Changing a minibinder against phosphohistidine phosphatase

The target is phosphohistidine phosphatase from Cytophagales.

Target sequence: MKTLYLMRHAKSSWSFDDLSDEQRPLNERGRTDAPRMGQALAERNIKLDLLLASTAVRSLTTAALVAKELEYQHDKIVVRPDIYHADPMTLLRVVRESPDEAQSVLLVGHNPGITELANLLSPSPLSEEMPTAAIVCLHFQVERWAEADTQNAEFYFFDCPRDSN

Starting minibinder: MEKEKEKEKEKLDVDIKKLAKELAKKYGVDEKEAYKQLIKGLAFVLLTDQLNPEEFLKLYFKKFVNR

Predicted complex (target, then binder):
């Protein structure tokens, strides 16, 4: 069984007019939410084998804050430029290229592609786009990542910052 | 005389020139270019005080070498 965590990067700032989109940093809420989501994963006793991030600062920073809470080594974070603003089929291809020794993969990506992929892989699509820092967990009953597709995905959970209670 | 500058240097506690040399050697890239990329990364280190500066700069550098 292979486990995939799809995460939208945490909330970013629009206050820096001279930064490119790729350089936009997390804002204060994003710097609070990302480690909280990492703690939520740690409380589930998950072991993460591979962490994928885009070249965007907001994706890298989200990944680093989550990795810290999971005690995942920062030098093991894999930076993939093809995650940056990727469509869902590109994201699925990146997932399918994961090493087969990795039983669990976390991908920190961008809307709309990350939401679209989550909806393609879920039997009941999300009613709205994934909030920043939200996580969808999916299982694949496969031996190799290259076999993962829409027909063998199973939804396990959804989690996000500030769940309505 | 320059106590404020010395305090700022101690706060950062990262030898950017040494790190640029190490990363340039590791990834086979130009040392001057490695230094420029690490300087760009410093602004984000200051915004993200929850992370170790050297560890984050090493991660930030990967975006340059994986472009």

Nothing here is measured: every structure and every effect on binding is a computed prediction.

Variant 1. Does changing the binder's Glu55 to Met and Lys62 to Leu do anything to binding? Prediction: Yes, it weakens it greatly. In the starting design, which is the first template, both residues sit in helix 4. Glu55 hydrogen-bonds to target His74, while Lys62 bonds to the target backbone at Asp75 and Ile77 and rests against Val79. The variant has no reliable binding pose, perhaps because hydrophobic replacements cannot supply those bonds. The template stays.

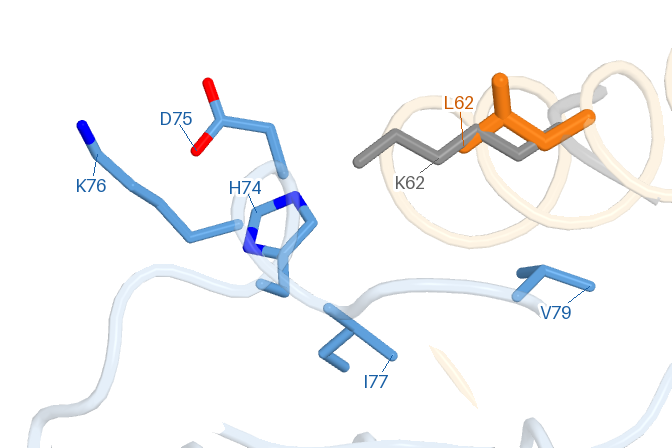
Lys62 to Leu near target His74, Asp75, Ile77 and Val79, with the old side chain gray, the new one orange and target residues blue. Throughout, dashed lines are the polar contacts of just the one model drawn; a bond that most other predictions lack is treated as absent in the text.

Variant 2. How would Leu47 to Glu, Gln50 to Glu and Glu54 to Lys change the binder's engagement with the target? Prediction: They weaken it sharply. In the template, Leu47 of helix 3 touches target Pro25, loop residue Gln50 meets target Arg31, Leu65 and Lys68, and Glu54 has no lasting contact. The variant cannot be placed with confidence and is dropped. New charges beside the target's nonpolar Pro25 and Leu65 may be costly.

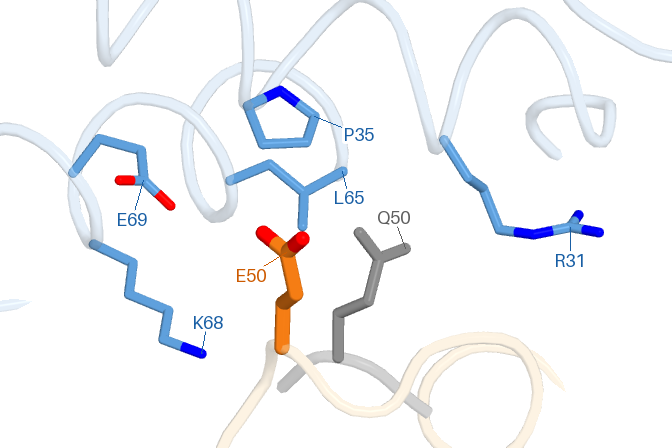
Gln50 to Glu near target Arg31, Leu65 and Lys68.

Variant 3. Does Leu47 to Met leave the binder binding better or worse than the template? Prediction: Better. Met47 keeps leucine's contact with target Pro25 and its backbone hydrogen bond to target Arg31, and it also reaches target Phe16. The longer, more flexible side chain probably fits this hydrophobic patch more fully. Met47 joins the template.

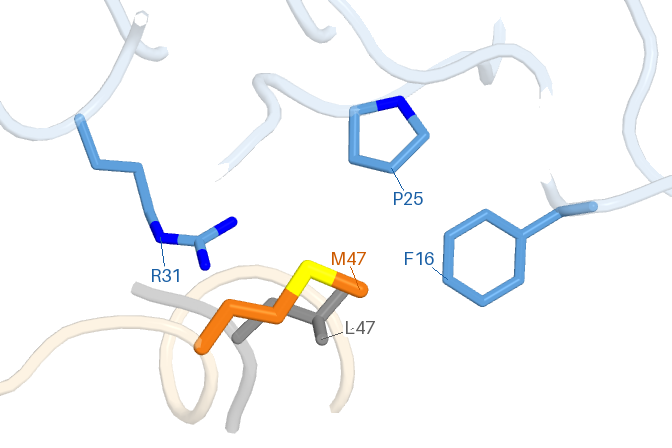
Leu47 to Met beside target Phe16, Pro25 and Arg31.

Variant 4. Does a binder with Asp15 to Leu, Phe44 to Tyr and Asn66 to Ser show enhanced affinity over the template? Prediction: No, comparable. In helix 3, Tyr44 keeps the ring against target Pro25 and Val57 and adds a hydrogen bond to the backbone of target Gln23. Ser66 settles against target Pro81, which Asn66 only grazes, and binder Thr48 gains contact with target Arg31 and Leu65. Position 15 makes no lasting contact. The contacts do not explain the lack of gain, and the template stays.

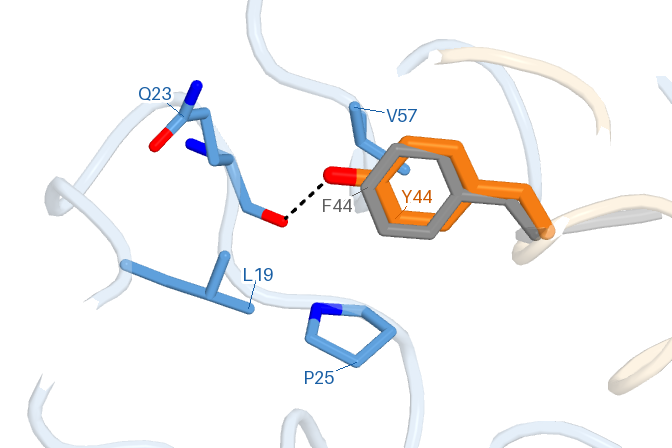
Phe44 to Tyr beside target Gln23, Pro25 and Val57.

Variant 5. How does a binder with Glu55 to Asn compare with the template in affinity? Prediction: It falls far short. Glu55 lies against target His74 and hydrogen-bonds to it, whereas the variant finds no dependable pose. Asparagine is shorter and uncharged, so reach or negative charge may matter here, as may its poorer fit to a helix. Glu55 is kept.

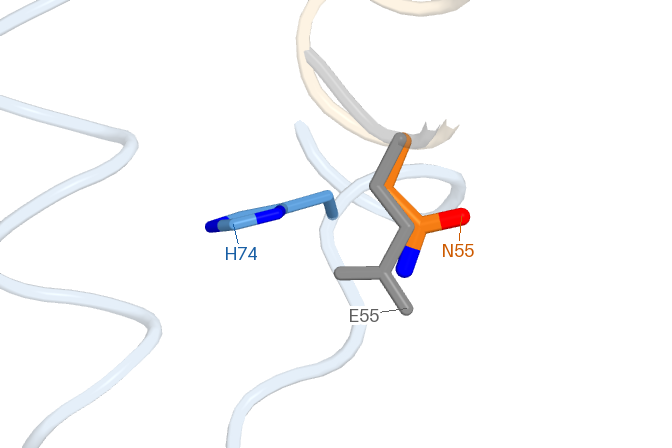
Glu55 to Asn near target His74, laid onto the template's pose.

Variant 6. Does changing the binder's Gln50 to Tyr affect binding at all? Prediction: Yes, it weakens it greatly. Tyr50 retains the contact with target Leu65 and the backbone hydrogen bond to target Lys68, and adds contact with target Pro35. These contacts do not account for the loss, though a bulky ring may suit this loop poorly. Gln50 remains.

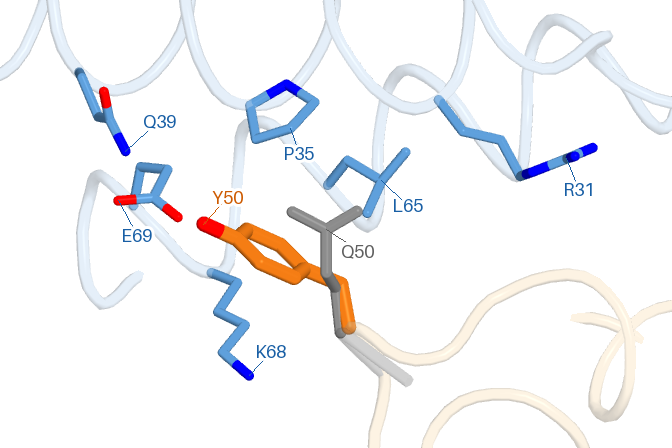
Gln50 to Tyr among target Pro35, Leu65 and Lys68.

Variant 7. How would Asp13 to Val, Gln50 to Glu and Lys63 to Arg alter the binder's engagement? Prediction: They weaken it. In helix 4, Arg63 reproduces lysine's contacts with the target: a salt bridge to Glu22, a hydrogen bond to the Thr55 backbone, and packing against Thr55 and Leu60. Position 13 makes no lasting contact. Glu50 keeps its backbone bond to target Lys68 but loses target Leu65, a plausible cause that this variant does not isolate. No change is kept.

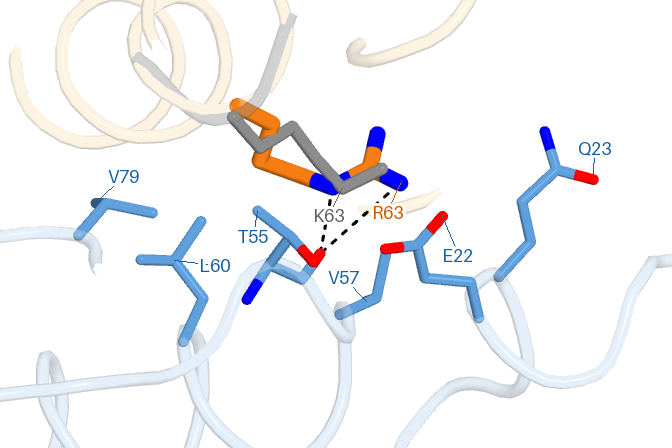
Lys63 to Arg near target Glu22, Thr55 and Leu60.

Variant 8. Do Gln50 to Tyr and Lys62 to Trp leave the binder binding better or worse? Prediction: Much worse. No trustworthy pose emerges, and the template stands. Tyr50 is already damaging alone, so the share due to Trp62 is unclear, although a rigid indole seems unlikely to copy lysine's bonds to the target backbone at Asp75 and Ile77.

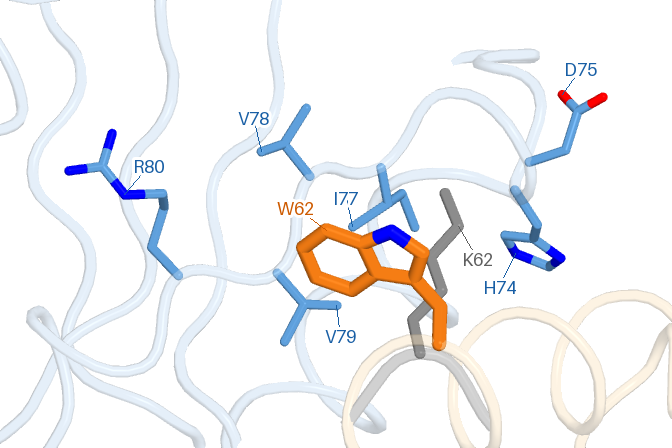
Lys62 to Trp near target Asp75, Ile77 and Val79, laid onto the template's pose.

Variant 9. Do Met47 to Arg, Glu55 to Met and Tyr60 to Lys enhance the binder's affinity? Prediction: No, it is greatly diminished. In the template, Met47 covers target Phe16 and Pro25, Glu55 bonds to target His74, and Tyr60 brushes target Val57 and Leu60. The variant's placement is uncertain. Charges near hydrophobic patches and the loss of glutamate could all contribute, and the changes are discarded.

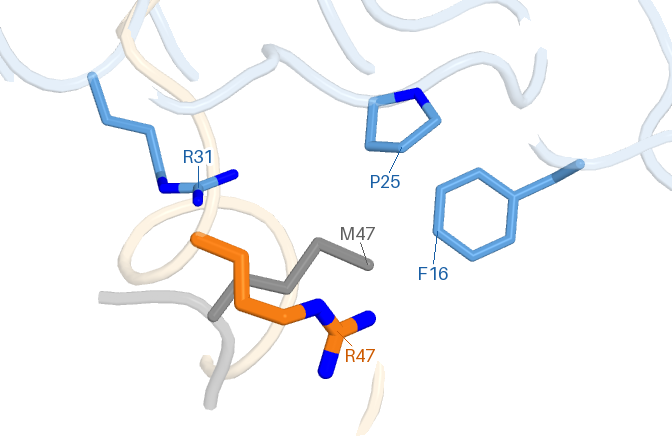
Met47 to Arg near target Phe16, Pro25 and Arg31, laid onto the template's pose.

Variant 10. How does a binder with Phe44 to Leu compare with the template in affinity? Prediction: It falls short. Phe44 spans target Gln23, Pro25 and Val57, while Leu44 reaches only Val57. Binder Thr48 gains contact with target Thr61 and Leu65, and binder Tyr60 hydrogen-bonds to target Gln23, but these apparently cannot replace the broad aromatic ring. The template stays.

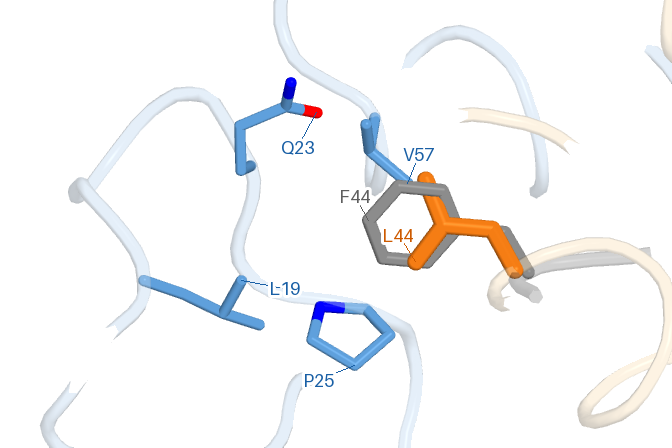
Phe44 to Leu near target Gln23, Pro25 and Val57.

Variant 11. Does changing the binder's Phe56 to Leu and Lys62 to His do anything to binding? Prediction: Yes, it weakens it severely. Phe56, in helix 4, lies against target Thr61 and Ala64, and Lys62 reaches the backbone of target Asp75 and Ile77. Shorter replacements may fail to span these gaps, but without a credible pose neither can be singled out. Both are dropped.

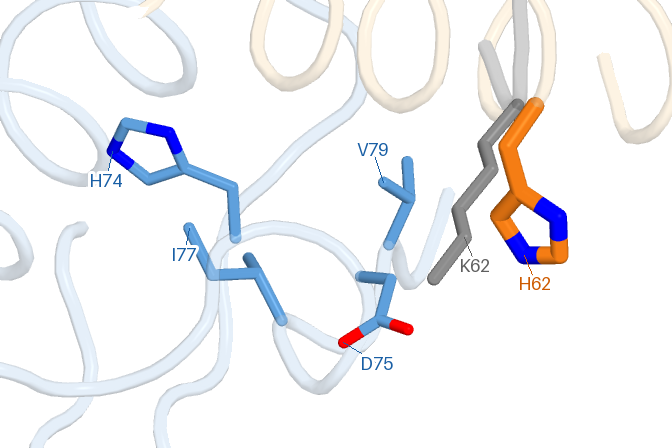
Lys62 to His near target Asp75, Ile77 and Val79, laid onto the template's pose.

Variant 12. How would Glu55 to Asn and Tyr60 to Ala change the binder's engagement? Prediction: They weaken it greatly. The template's Glu55 holds target His74, and its Tyr60 only skims target Val57 and Leu60. The variant lacks a reliable pose, just as with Asn55 alone, so it says little about Ala60. The template is unchanged.

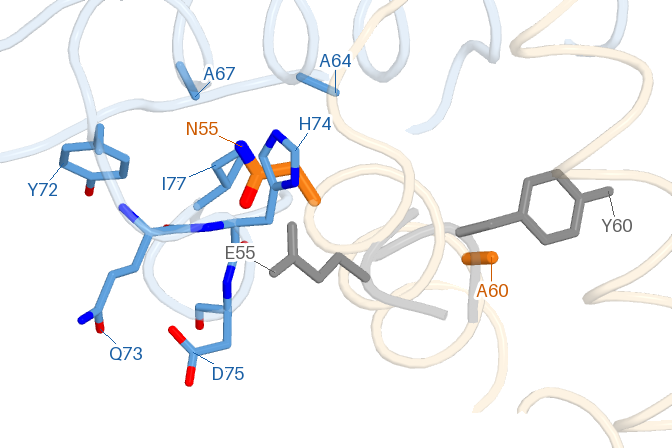
Glu55 to Asn and Tyr60 to Ala, laid onto the template's pose, with target Ala64, His74 and Ile77.

Variant 13. With Phe44 to Met, Glu55 to Arg and Asn66 to Met, does the binder bind better or worse? Prediction: Far worse. The variant removes the ring beside target Pro25 and Val57, reverses the charge facing target His74, and replaces a marginal contact with target Val79 and Pro81. Its pose is unresolved, but variants 5 and 10 make positions 55 and 44 the likelier causes. Nothing carries forward.

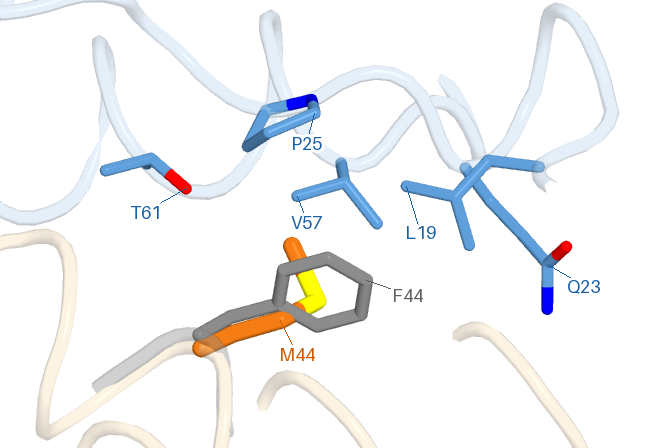
Phe44 to Met near target Gln23, Pro25 and Val57, laid onto the template's pose.

Variant 14. Does a binder with Phe44 to Tyr and Thr48 to Asp show enhanced affinity? Prediction: Yes, enhanced. Tyr44 adds a hydrogen bond to the backbone of target Gln23 while still covering Pro25 and Val57. Loop residue Asp48 rests against target Arg31, which Thr48 hardly reaches, and their opposite charges may help. Binder Leu51 shifts from target Ala64 to Thr61, binder Tyr60 settles on target Val57, and binder Glu55 loses its hydrogen bond to target His74, so that bond seems dispensable. Tyr44 also appears in the neutral variant 4, but neither change is tested alone. Both join the template.

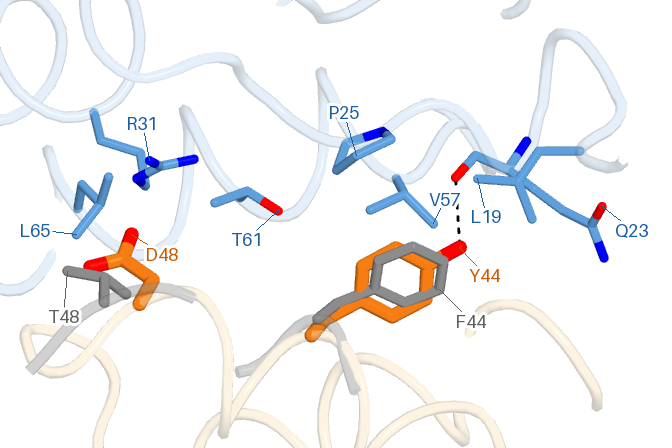
Phe44 to Tyr and Thr48 to Asp with target Gln23, Pro25, Arg31 and Val57.

Variant 15. How does a binder with Leu51 to Ile and Leu59 to Phe compare with the template in affinity? Prediction: It falls far short. Loop residue Leu51 fits against target Thr61 and Leu65, and Leu59 of helix 4 against target Leu60 and Ile77. Both replacements are hydrophobic, yet no convincing pose results, suggesting that shape matters at one or both sites. The leucines stay.

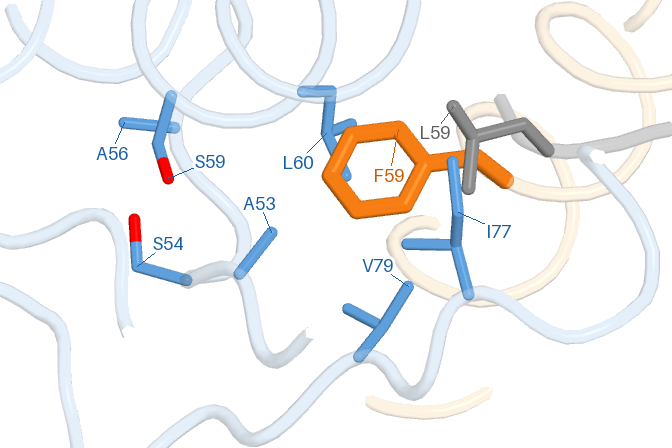
Leu59 to Phe near target Leu60, Ile77 and Val79, laid onto the template's pose.

Variant 16. Does changing the binder's Asn52 to Glu, Lys63 to Ala and Asn66 to Ser affect binding at all? Prediction: Yes, it strengthens it. Loop position 52, previously without a steady partner, forms a salt bridge with target Lys68. Ala63 still touches target Thr55 and Leu60 but gives up the target's Glu22, Val57 and Thr55 backbone. Binder Arg67 now pairs with Glu22 and lies against Thr55, which may compensate. Ser66 sits more firmly on target Pro81, and binder Phe56 gains target Leu60. No single change can be credited, and all three join the template.

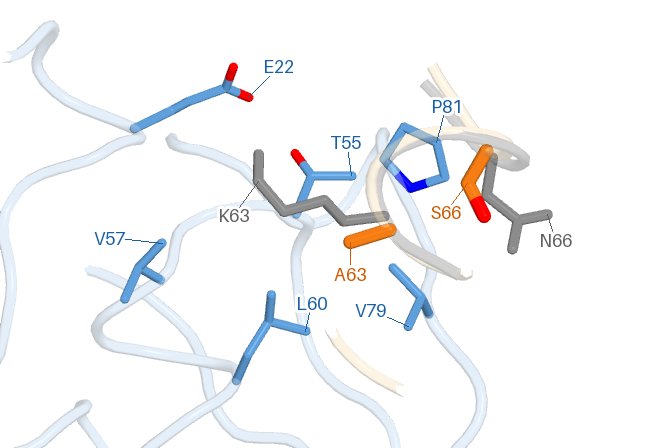
Lys63 to Ala and Asn66 to Ser with target Glu22, Thr55, Leu60 and Pro81.

Variant 17. How would Phe64 to Tyr change the binder's engagement? Prediction: It leaves it about the same. Neither residue at this helix 4 position makes lasting contact with the target, so the added hydroxyl probably has no partner there. The template keeps Phe64.

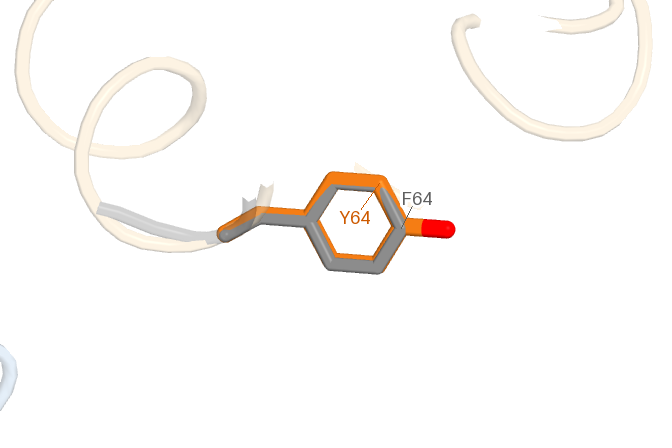
Phe64 to Tyr, with no target residue close enough to be drawn.

Variant 18. Do Gln50 to Asp and Ala63 to Tyr leave the binder binding better or worse? Prediction: Much worse. Asp50 keeps its backbone bond to target Lys68 but loses glutamine's hold on target Leu65 and the Arg31 backbone. Tyr63 touches target Thr55 and Leu60 as alanine does, while binder Lys62, Ser66 and Arg67 lose their packing against target Val79, Pro81 and Thr55, respectively. Binder Met47 gains a backbone bond to target Arg31, and binder Asp48 reaches target Leu65, apparently without compensating. Aspartate may be too short or too polar, and tyrosine may crowd its neighbors. Neither is kept.

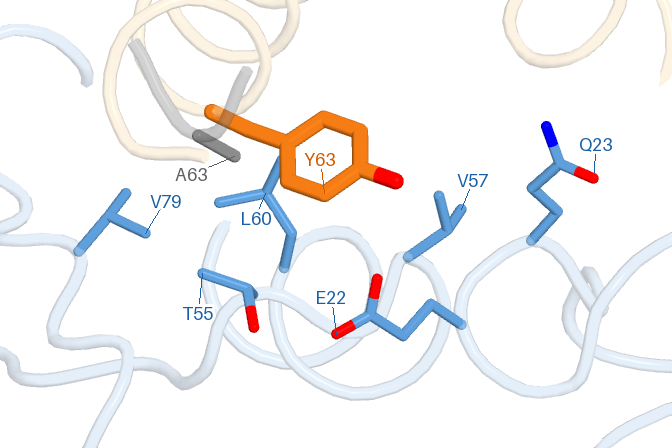
Ala63 to Tyr near target Glu22, Thr55, Leu60 and Val79.

The best design overall is variant 16, predicted to bind far better than the start. It carries Phe44 to Tyr, Leu47 to Met, Thr48 to Asp, Asn52 to Glu, Lys63 to Ala and Asn66 to Ser.

Final sequence: MEKEKEKEKEKLDVDIKKLAKELAKKYGVDEKEAYKQLIKGLAYVLMDDQLEPEEFLKLYFKAFVSR

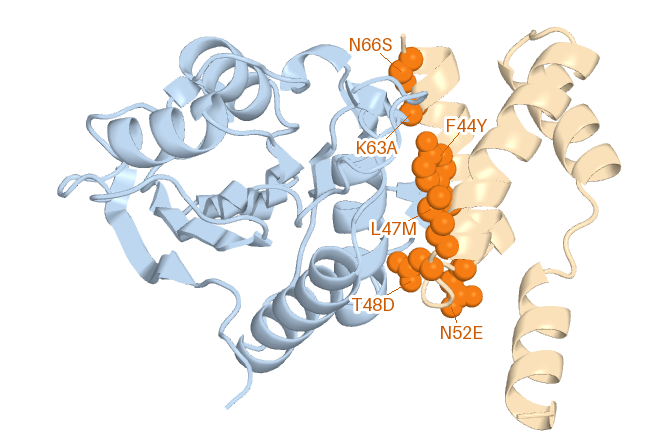
The final complex, with the target pale blue, the binder pale orange and side chains that differ from the start as orange spheres.

Against this target, the predictions favor an aromatic ring at binder position 44, over target Pro25 and Val57, and methionine at 47, reaching target Phe16. They favor keeping binder Leu51, Phe56 and Leu59 as a hydrophobic face against the target helix from Leu60 to Leu65. Around that face they prefer glutamine at 50, glutamate at 55 beside target His74, and lysine at 62 for the target backbone, although positions 51, 56, 59 and 62 are changed only in combinations.

Also on the evidence of combined changes, the predictions favor acidic residues at 48 and 52, facing target Arg31 and Lys68, and small ones at 63 and 66, with binder Arg67 pairing with target Glu22. They argue against removing the ring at 44, putting a charge at 47, or replacing Gln50, Glu55 or Lys62.